The starting design is an 87-residue helical minibinder set against a fibronectin type III domain-containing protein from Paenibacillus. Structures and outcomes here are all computed, with each effect inferred by comparing predicted interfaces, and none is measured.

Target: MIAQAGAERTQSGDIYAPIWNAGNLTATDVNKTGMTLTWTAATDNIGVTGYNIYKAADGTYTEIASLGNVTTYKVTGLSKDTGYTFVIRAVDAAGNWSADGPGATVKTDHDNRDNNPGKEKRE

Starting design: QQQQRRPFTRRTLRRLARRLFRRMVRRFVPPENRAEAMRVLLRNLPNVIPWVAFLRNQRQQIRRLNKIGRQYIRQFLQQNGIPPQQQ

Predicted complex (target, then binder):
């Protein structure tokens, strides 16, 4: 049958999409307007060729990056003091996209007083 | 102009996903591999829920859960040497 789910495979018609085994998405270097996202590589029978990053909003996902086979990305242009939810999808050489992926909710910093070590400490 | 069914809560989605995944595992996975298949599916549930929780209604949520479960089960079968039916 077609190389759809359950039919299996084929060479140029591989139907197995990438999946994660307990994948994780983390954010580092969080500041007022950005952060660095790092995620667990997906696995796939013919190899992952790329990842897309999405920002969740209002019942949908907005693509913010389309990348090659990398597991880190610097997000910029975000608003301060704002919570963002990011999720990742992976794709293989046959064009099969994962149906899910790791995600995280991260809040950007608001003003320098929280990130400036000499200013905040007391209250 | 249908009444829109509001999306399931995350707690309800977790419960539904567990029930659906267990049914799929029992149908498609050999008995000796069922515990590991369920472990894989449940270990990935934190990834599954965000993709499903933001969908607009219950029908879309159920369809996405079924698609996700099918993807994981098929990949699991391949990884364990249970080939599709082809010569």

The binder sits on its second and third helices. From helix 2, Trp51 and Phe54 lie on the target's strands around Tyr61, while Arg43 and Asn44 hydrogen-bond to the target loop running from Trp20 to Ala22. Helix 3 spans the loops carrying the target's Tyr16, Asn45 and Ala99. Each step edits the best design so far, called the incumbent, and is compared with it.

## Step 1: Q71E/Y72F

In helix 3, Gln71 hydrogen-bonds to the backbone of the target's Trp97 and Ala99, and Tyr72 to its Trp20 backbone and Asp100. With both edited, predicted binding is weaker, and the starting design stays. The variant has no reliable placement. Both edits remove side-chain hydrogen-bond donors, a plausible cause, but their effects cannot be separated.

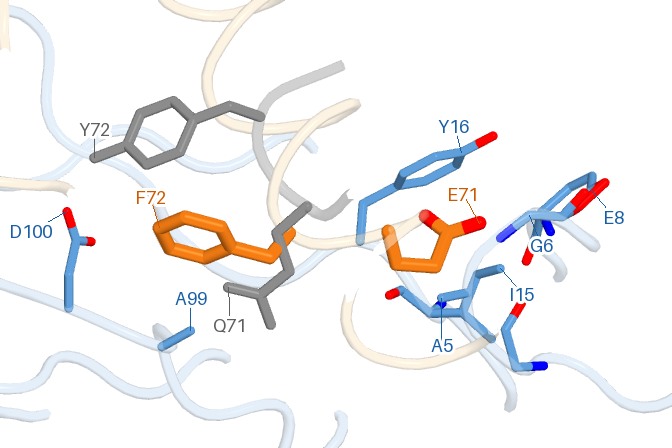
Q71E/Y72F overlaid on the earlier pose near the target's Tyr16, Ala99 and Asp100, with old side chains gray, new ones orange and target residues blue. Only one of the repeated predictions is pictured each time, with dashes for its possible hydrogen bonds; the text follows the consensus of the predictions, so the two can differ.

## Step 2: R56P

Arg56, in the loop after helix 2, only grazes the target's Gly59. The proline variant is predicted to bind better and becomes the incumbent. Pro56 makes no lasting contact, but the binder's Asn47 gains a hydrogen bond to the target's Gly23, and Gln75 bonds to its Tyr16 and Asp44. Proline may stiffen the loop and so settle the flanking helices.

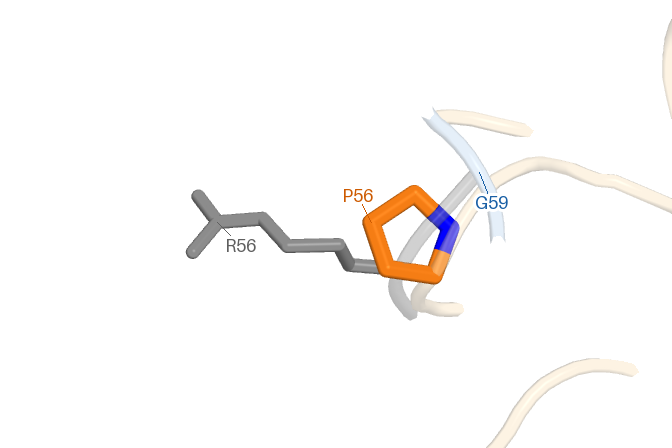
R56P beside the target's Gly59.

## Step 3: N44D/Y72R

The binder's Asn44 hydrogen-bonds to the backbone of the target's Trp20, Ala22 and Gly23, while Tyr72 rests against its Ile19 and bonds to Trp20 and Asp100. The pair of edits is expected to hurt badly and is dropped. The variant cannot be positioned with confidence. Aspartate lacks the amide's donor group and arginine lacks the ring, so either could be responsible.

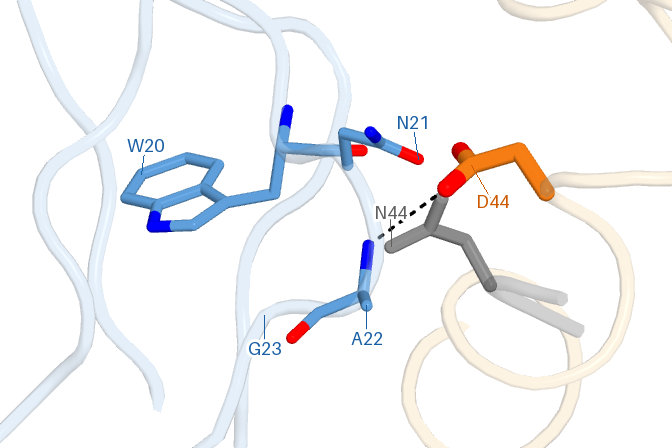
N44D beside the target's Trp20, Asn21, Ala22 and Gly23.

## Step 4: I68E

Ile68 in helix 3 lies against the target's Ala99 and Asp100. With glutamate, predicted binding is far weaker, and the incumbent stands. No dependable pose emerges, probably because a nonpolar contact is exchanged for a negative charge beside Asp100.

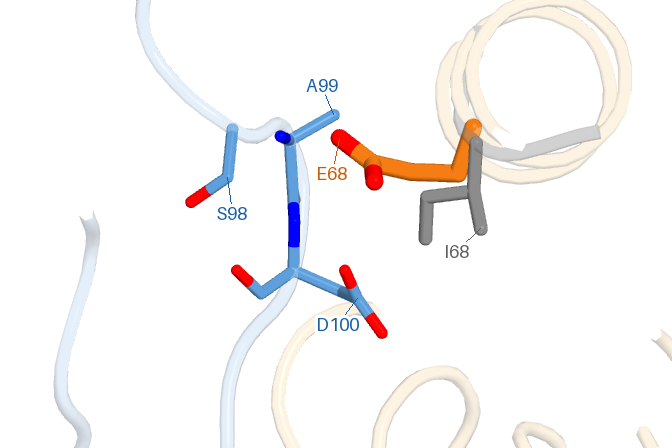
I68E overlaid on the earlier pose, by the target's Ser98, Ala99 and Asp100.

## Step 5: Q71M

Gln71 touches the target's Ala17 and Ser98 and hydrogen-bonds to the backbone of Trp97 and Ala99. The methionine variant is predicted to bind much worse and is discarded. Its placement is uncertain. Methionine is similar in length but nonpolar, which likely suits this exposed backbone poorly.

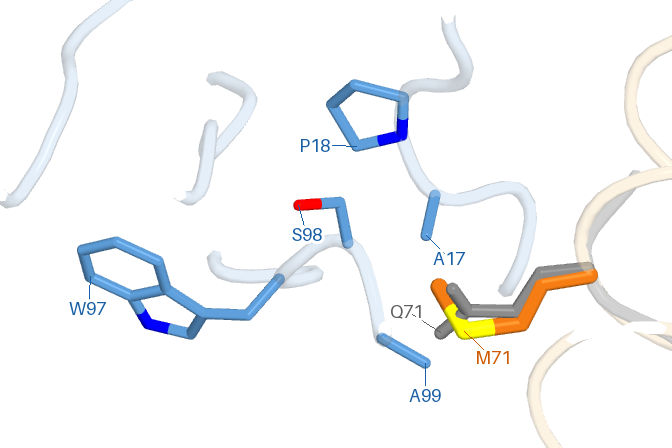
Q71M overlaid on the earlier pose, near the target's Ala17, Trp97 and Ala99.

## Step 6: F54S

Phe54, at the end of helix 2, contacts the target's Ala56. Serine is expected to hurt severely, so phenylalanine stays. The model finds no convincing arrangement, suggesting that a small polar side chain cannot cover this patch of strand.

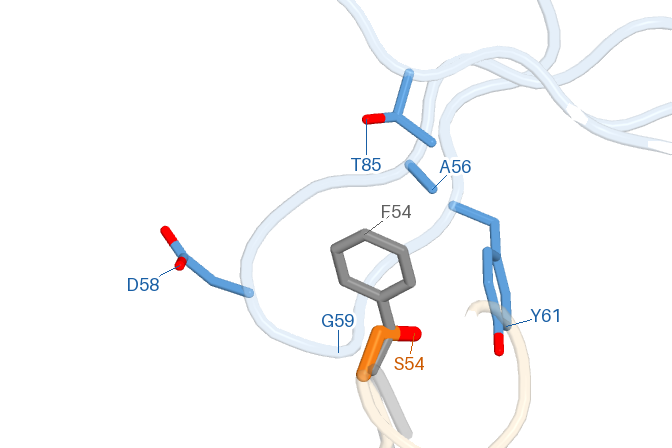
F54S overlaid on the earlier pose, near the target's Ala56, Tyr61 and Thr85.

## Step 7: V40L/Q78Y

Val40 in helix 2 brushes the target's Trp20, and Gln78 in helix 3 meets its Tyr16 and Asn45. Together the edits are expected to help, and both are carried forward. Leu40 now reaches the target's Asn21, while Tyr78 keeps the same partners as glutamine. Larger side chains may fill out the interface edges, though neither edit can be credited alone.

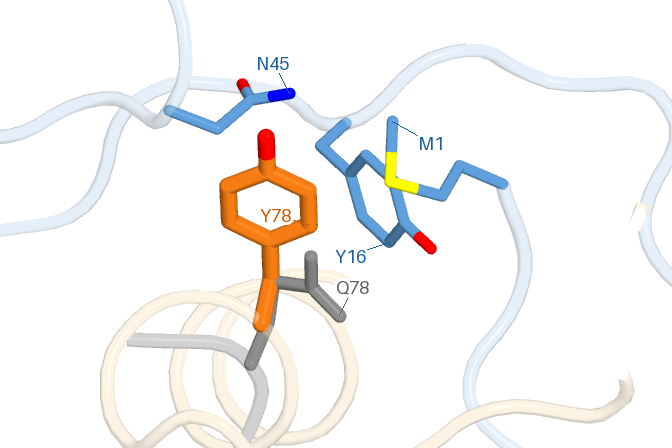
Q78Y beside the target's Tyr16 and Asn45.

## Step 8: I68L/Y78R

Ile68 contacts the target's Ala99 and Asp100, and Tyr78 its Tyr16 and Asn45. Predicted binding is much weaker after this double edit, which is rejected. With no trustworthy pose, the cause is unresolved: leucine changes the branching at one site, and arginine replaces a ring with a flexible charge at the other.

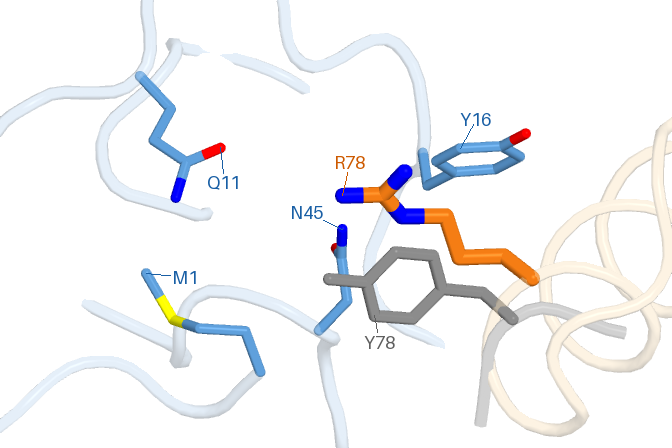
Y78R beside the target's Tyr16 and Asn45.

## Step 9: P50I

Pro50 in helix 2 has no persistent target contact in the incumbent. Isoleucine gives stronger predicted binding and joins the incumbent. Ile50 lies against the target's Gly103 and makes a backbone hydrogen bond to Tyr61, and the binder's Asn47 gains a bond to the Gly103 backbone. Added nonpolar surface, and perhaps a more regular helix, could account for the gain.

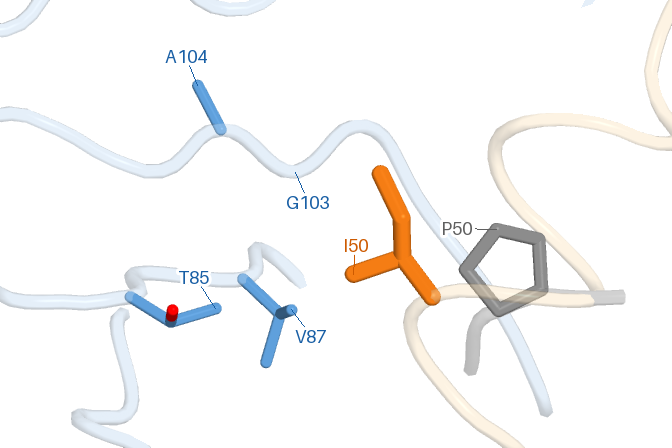
P50I near the target's Thr85, Val87, Gly103 and Ala104.

## Step 10: P56Y

Pro56 sits just within reach of the target's Gly59. The tyrosine variant is predicted to bind far worse, so proline remains. No firm placement is found. Since proline hardly meets the target, loop shape is a likelier explanation than lost contact.

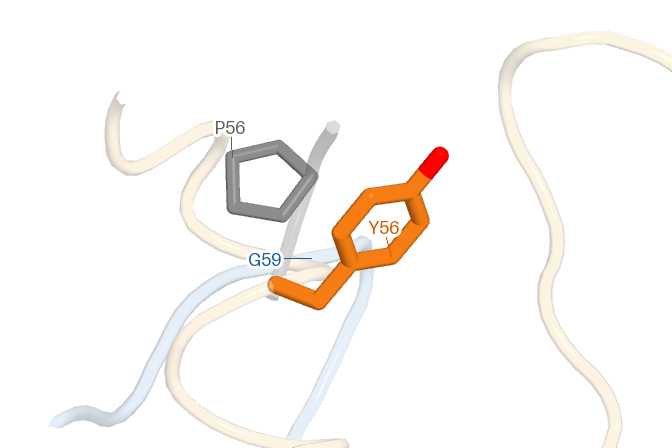
P56Y overlaid on the earlier pose, beside the target's Gly59.

## Step 11: F54V

Phe54 now covers the target's Ala56, Tyr61 and Thr85. Valine leaves predicted binding about the same and is not adopted. Val54 keeps Ala56 and Tyr61 and trades Thr85 for Gly59 and Thr60, while the binder's Arg64 comes near the like-charged Arg89 of the target. Given the serine result on an earlier incumbent, nonpolar character seems to matter more here than a ring.

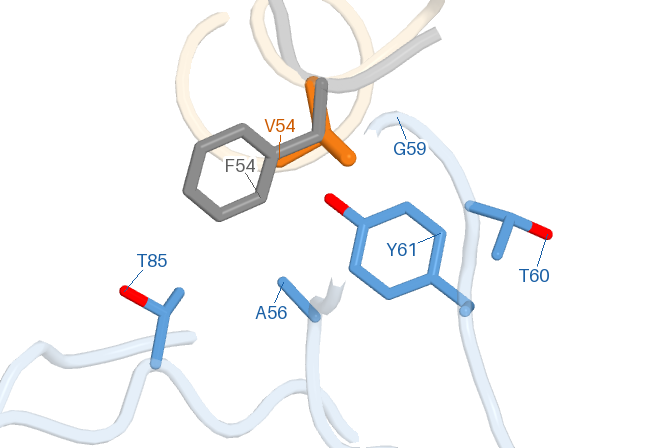
F54V among the target's Ala56, Gly59, Thr60, Tyr61 and Thr85.

## Step 12: F54V/R74K

F54V, at the target's Ala56, Tyr61 and Thr85, is joined by an edit to Arg74 in helix 3, which leans on the target's Tyr16. Predicted binding is essentially unchanged, as is the incumbent. Val54 behaves as before and Lys74 retains Tyr16, so either long, basic side chain appears adequate.

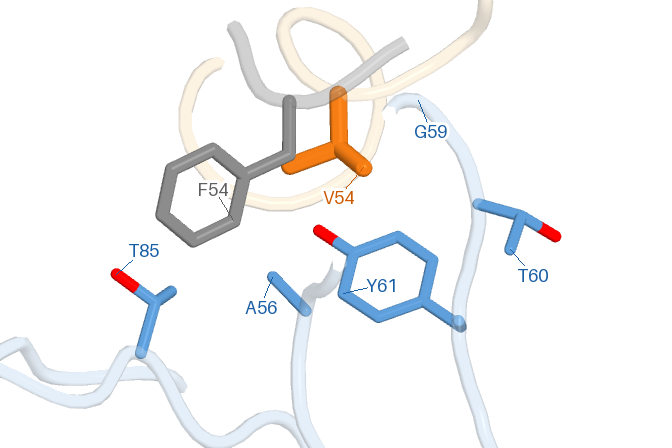
F54V with the target's Ala56, Gly59, Thr60, Tyr61 and Thr85.

## Step 13: Q71M

Q71M returns on the current incumbent, where Gln71 still bonds to the backbone of the target's Trp97 and Ala99. The edit is expected to hurt and is set aside. Met71 touches the target's Ala17 and Ala99 without those bonds. The binder also loses Ile50's bond to Tyr61 and Arg64's contact with Ala99. Again, a nonpolar side chain seems ill matched to this loop.

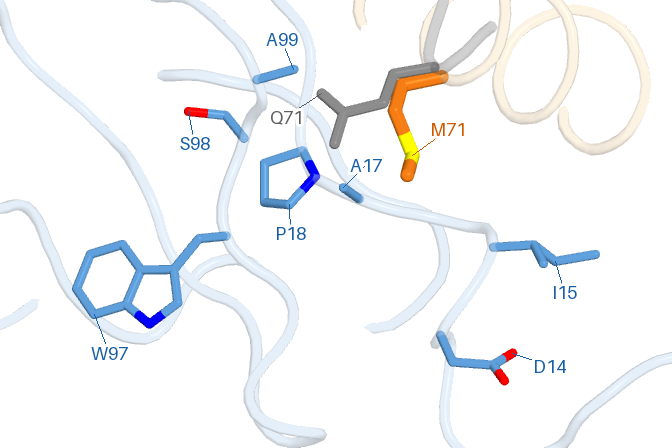
Q71M near the target's Ala17, Trp97, Ser98 and Ala99.

## Step 14: N44L

The binder's Asn44 hydrogen-bonds to the backbone of the target's Trp20 and Ala22. With leucine the design is predicted to bind much worse, and asparagine is kept. Leu44 merely skims those residues. The binder's Asn47 loses its bond to Gly103, Gln75 loses some contact with Asn45, and Arg64 approaches the target's Arg89. Leucine is close to asparagine in size, so the amide is probably what counts.

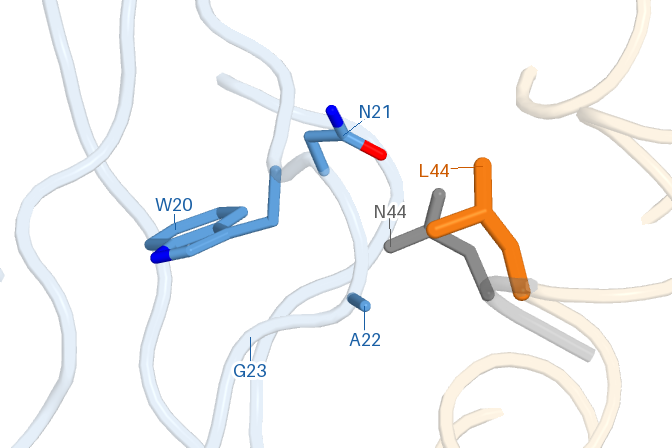
N44L beside the target's Trp20, Asn21, Ala22 and Gly23.

## Step 15: L20I

The binder's Leu20, in helix 1, has no regular contact with the target. Isoleucine makes no real difference to predicted binding, and the incumbent holds. Ile20 also stays clear, consistent with a conservative swap outside the interface.

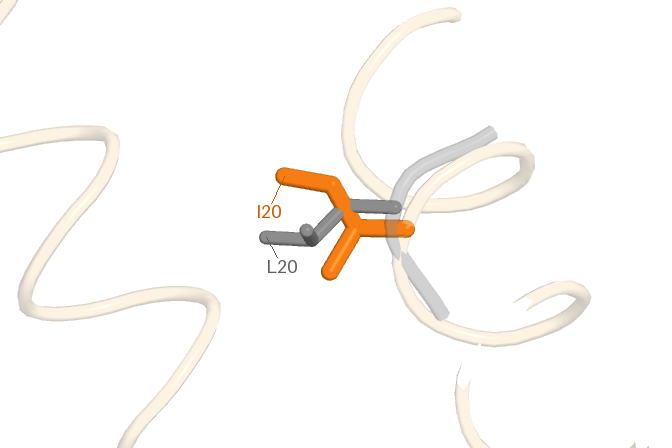
L20I, with no target residue close enough to draw.

## Step 16: K67E

Lys67 in helix 3 touches the target's Ala99. Predicted binding stays level with glutamate, which is not taken up. Glu67 keeps that contact, although Ile50's bond to the target's Tyr61 disappears. Charge seems to matter little here, unlike at neighboring position 68.

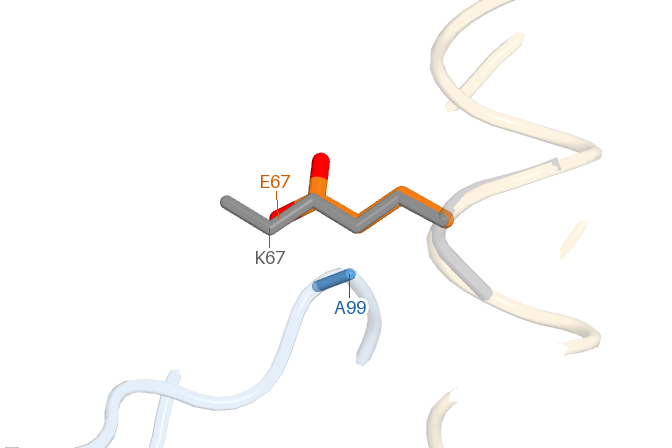
K67E beside the target's Ala99.

## Step 17: F54V/Q71N

Phe54 covers the target's Ala56, Tyr61 and Thr85, and Gln71 bonds to its Trp97 and Ala99. The double variant is predicted to bind about as well as the incumbent, which remains. Val54 contacts Ala56, Gly59 and Tyr61, but Asn71 only brushes its surroundings, and Ile50 again loses its bond to Tyr61. The contacts do not explain why this is tolerated when methionine is not. A small, neutral, polar group may simply be easier to accommodate.

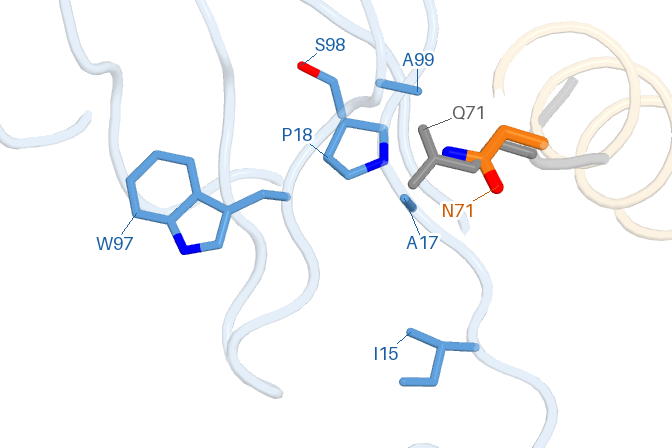
Q71N near the target's Ala17, Trp97, Ser98 and Ala99.

## Step 18: A35R

Ala35, early in helix 2, makes no sustained target contact. Arginine is expected neither to help nor to hurt, and is not carried forward. Arg35 finds no steady partner either, which probably explains the lack of effect.

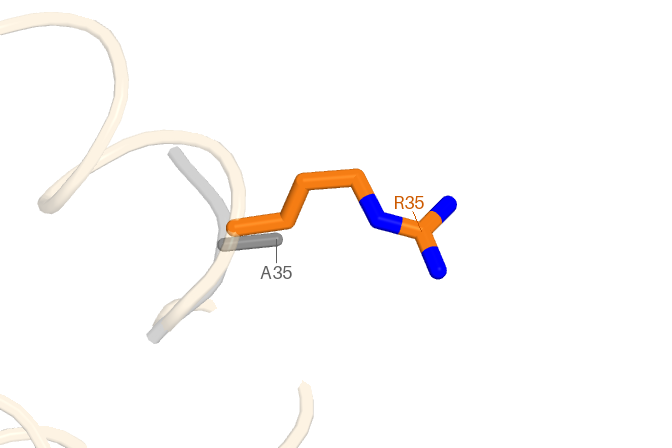
A35R, with no target residue near enough to show.

## The final design and what the target wants

The best design is the incumbent from step 9, carrying V40L/P50I/R56P/Q78Y. It is predicted to bind far better than the start, with a confidently modelled interface.

Final design: QQQQRRPFTRRTLRRLARRLFRRMVRRFVPPENRAEAMRLLLRNLPNVIIWVAFLPNQRQQIRRLNKIGRQYIRQFLYQNGIPPQQQ

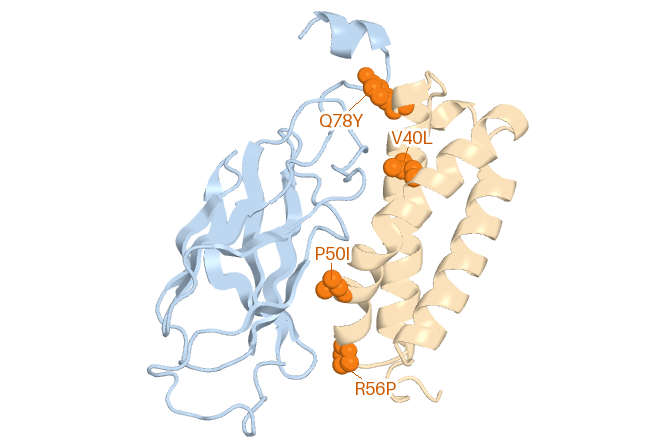
The final complex, with the target pale blue, the binder pale orange and side chains that differ from the start as orange spheres.

On the target's strands, the predictions favor nonpolar cover: isoleucine at binder position 50 and phenylalanine or valine at 54. Trp51, between them, lies against the target's Tyr54, Tyr61, Val87 and Arg89 and looks central, though it was never edited.

Along the target's loops, they favor neutral polar groups that can meet exposed backbone, especially the binder's Asn44 and Gln71, with asparagine tolerated at 71 alongside F54V. The binder's Arg43, Asn47, Tyr72 and Gln75 add further hydrogen bonds, though none was edited alone. Ile68 suits the target's Ala99 and Asp100, Pro56 is preferred in the connecting loop, and Leu40 and Tyr78 are favored as a pair. Binder positions 20, 35, 67 and 74 accept the substitutions tried.

The predictions argue against leucine at 44, methionine at 71, serine at 54, tyrosine at 56 and a negative charge at 68.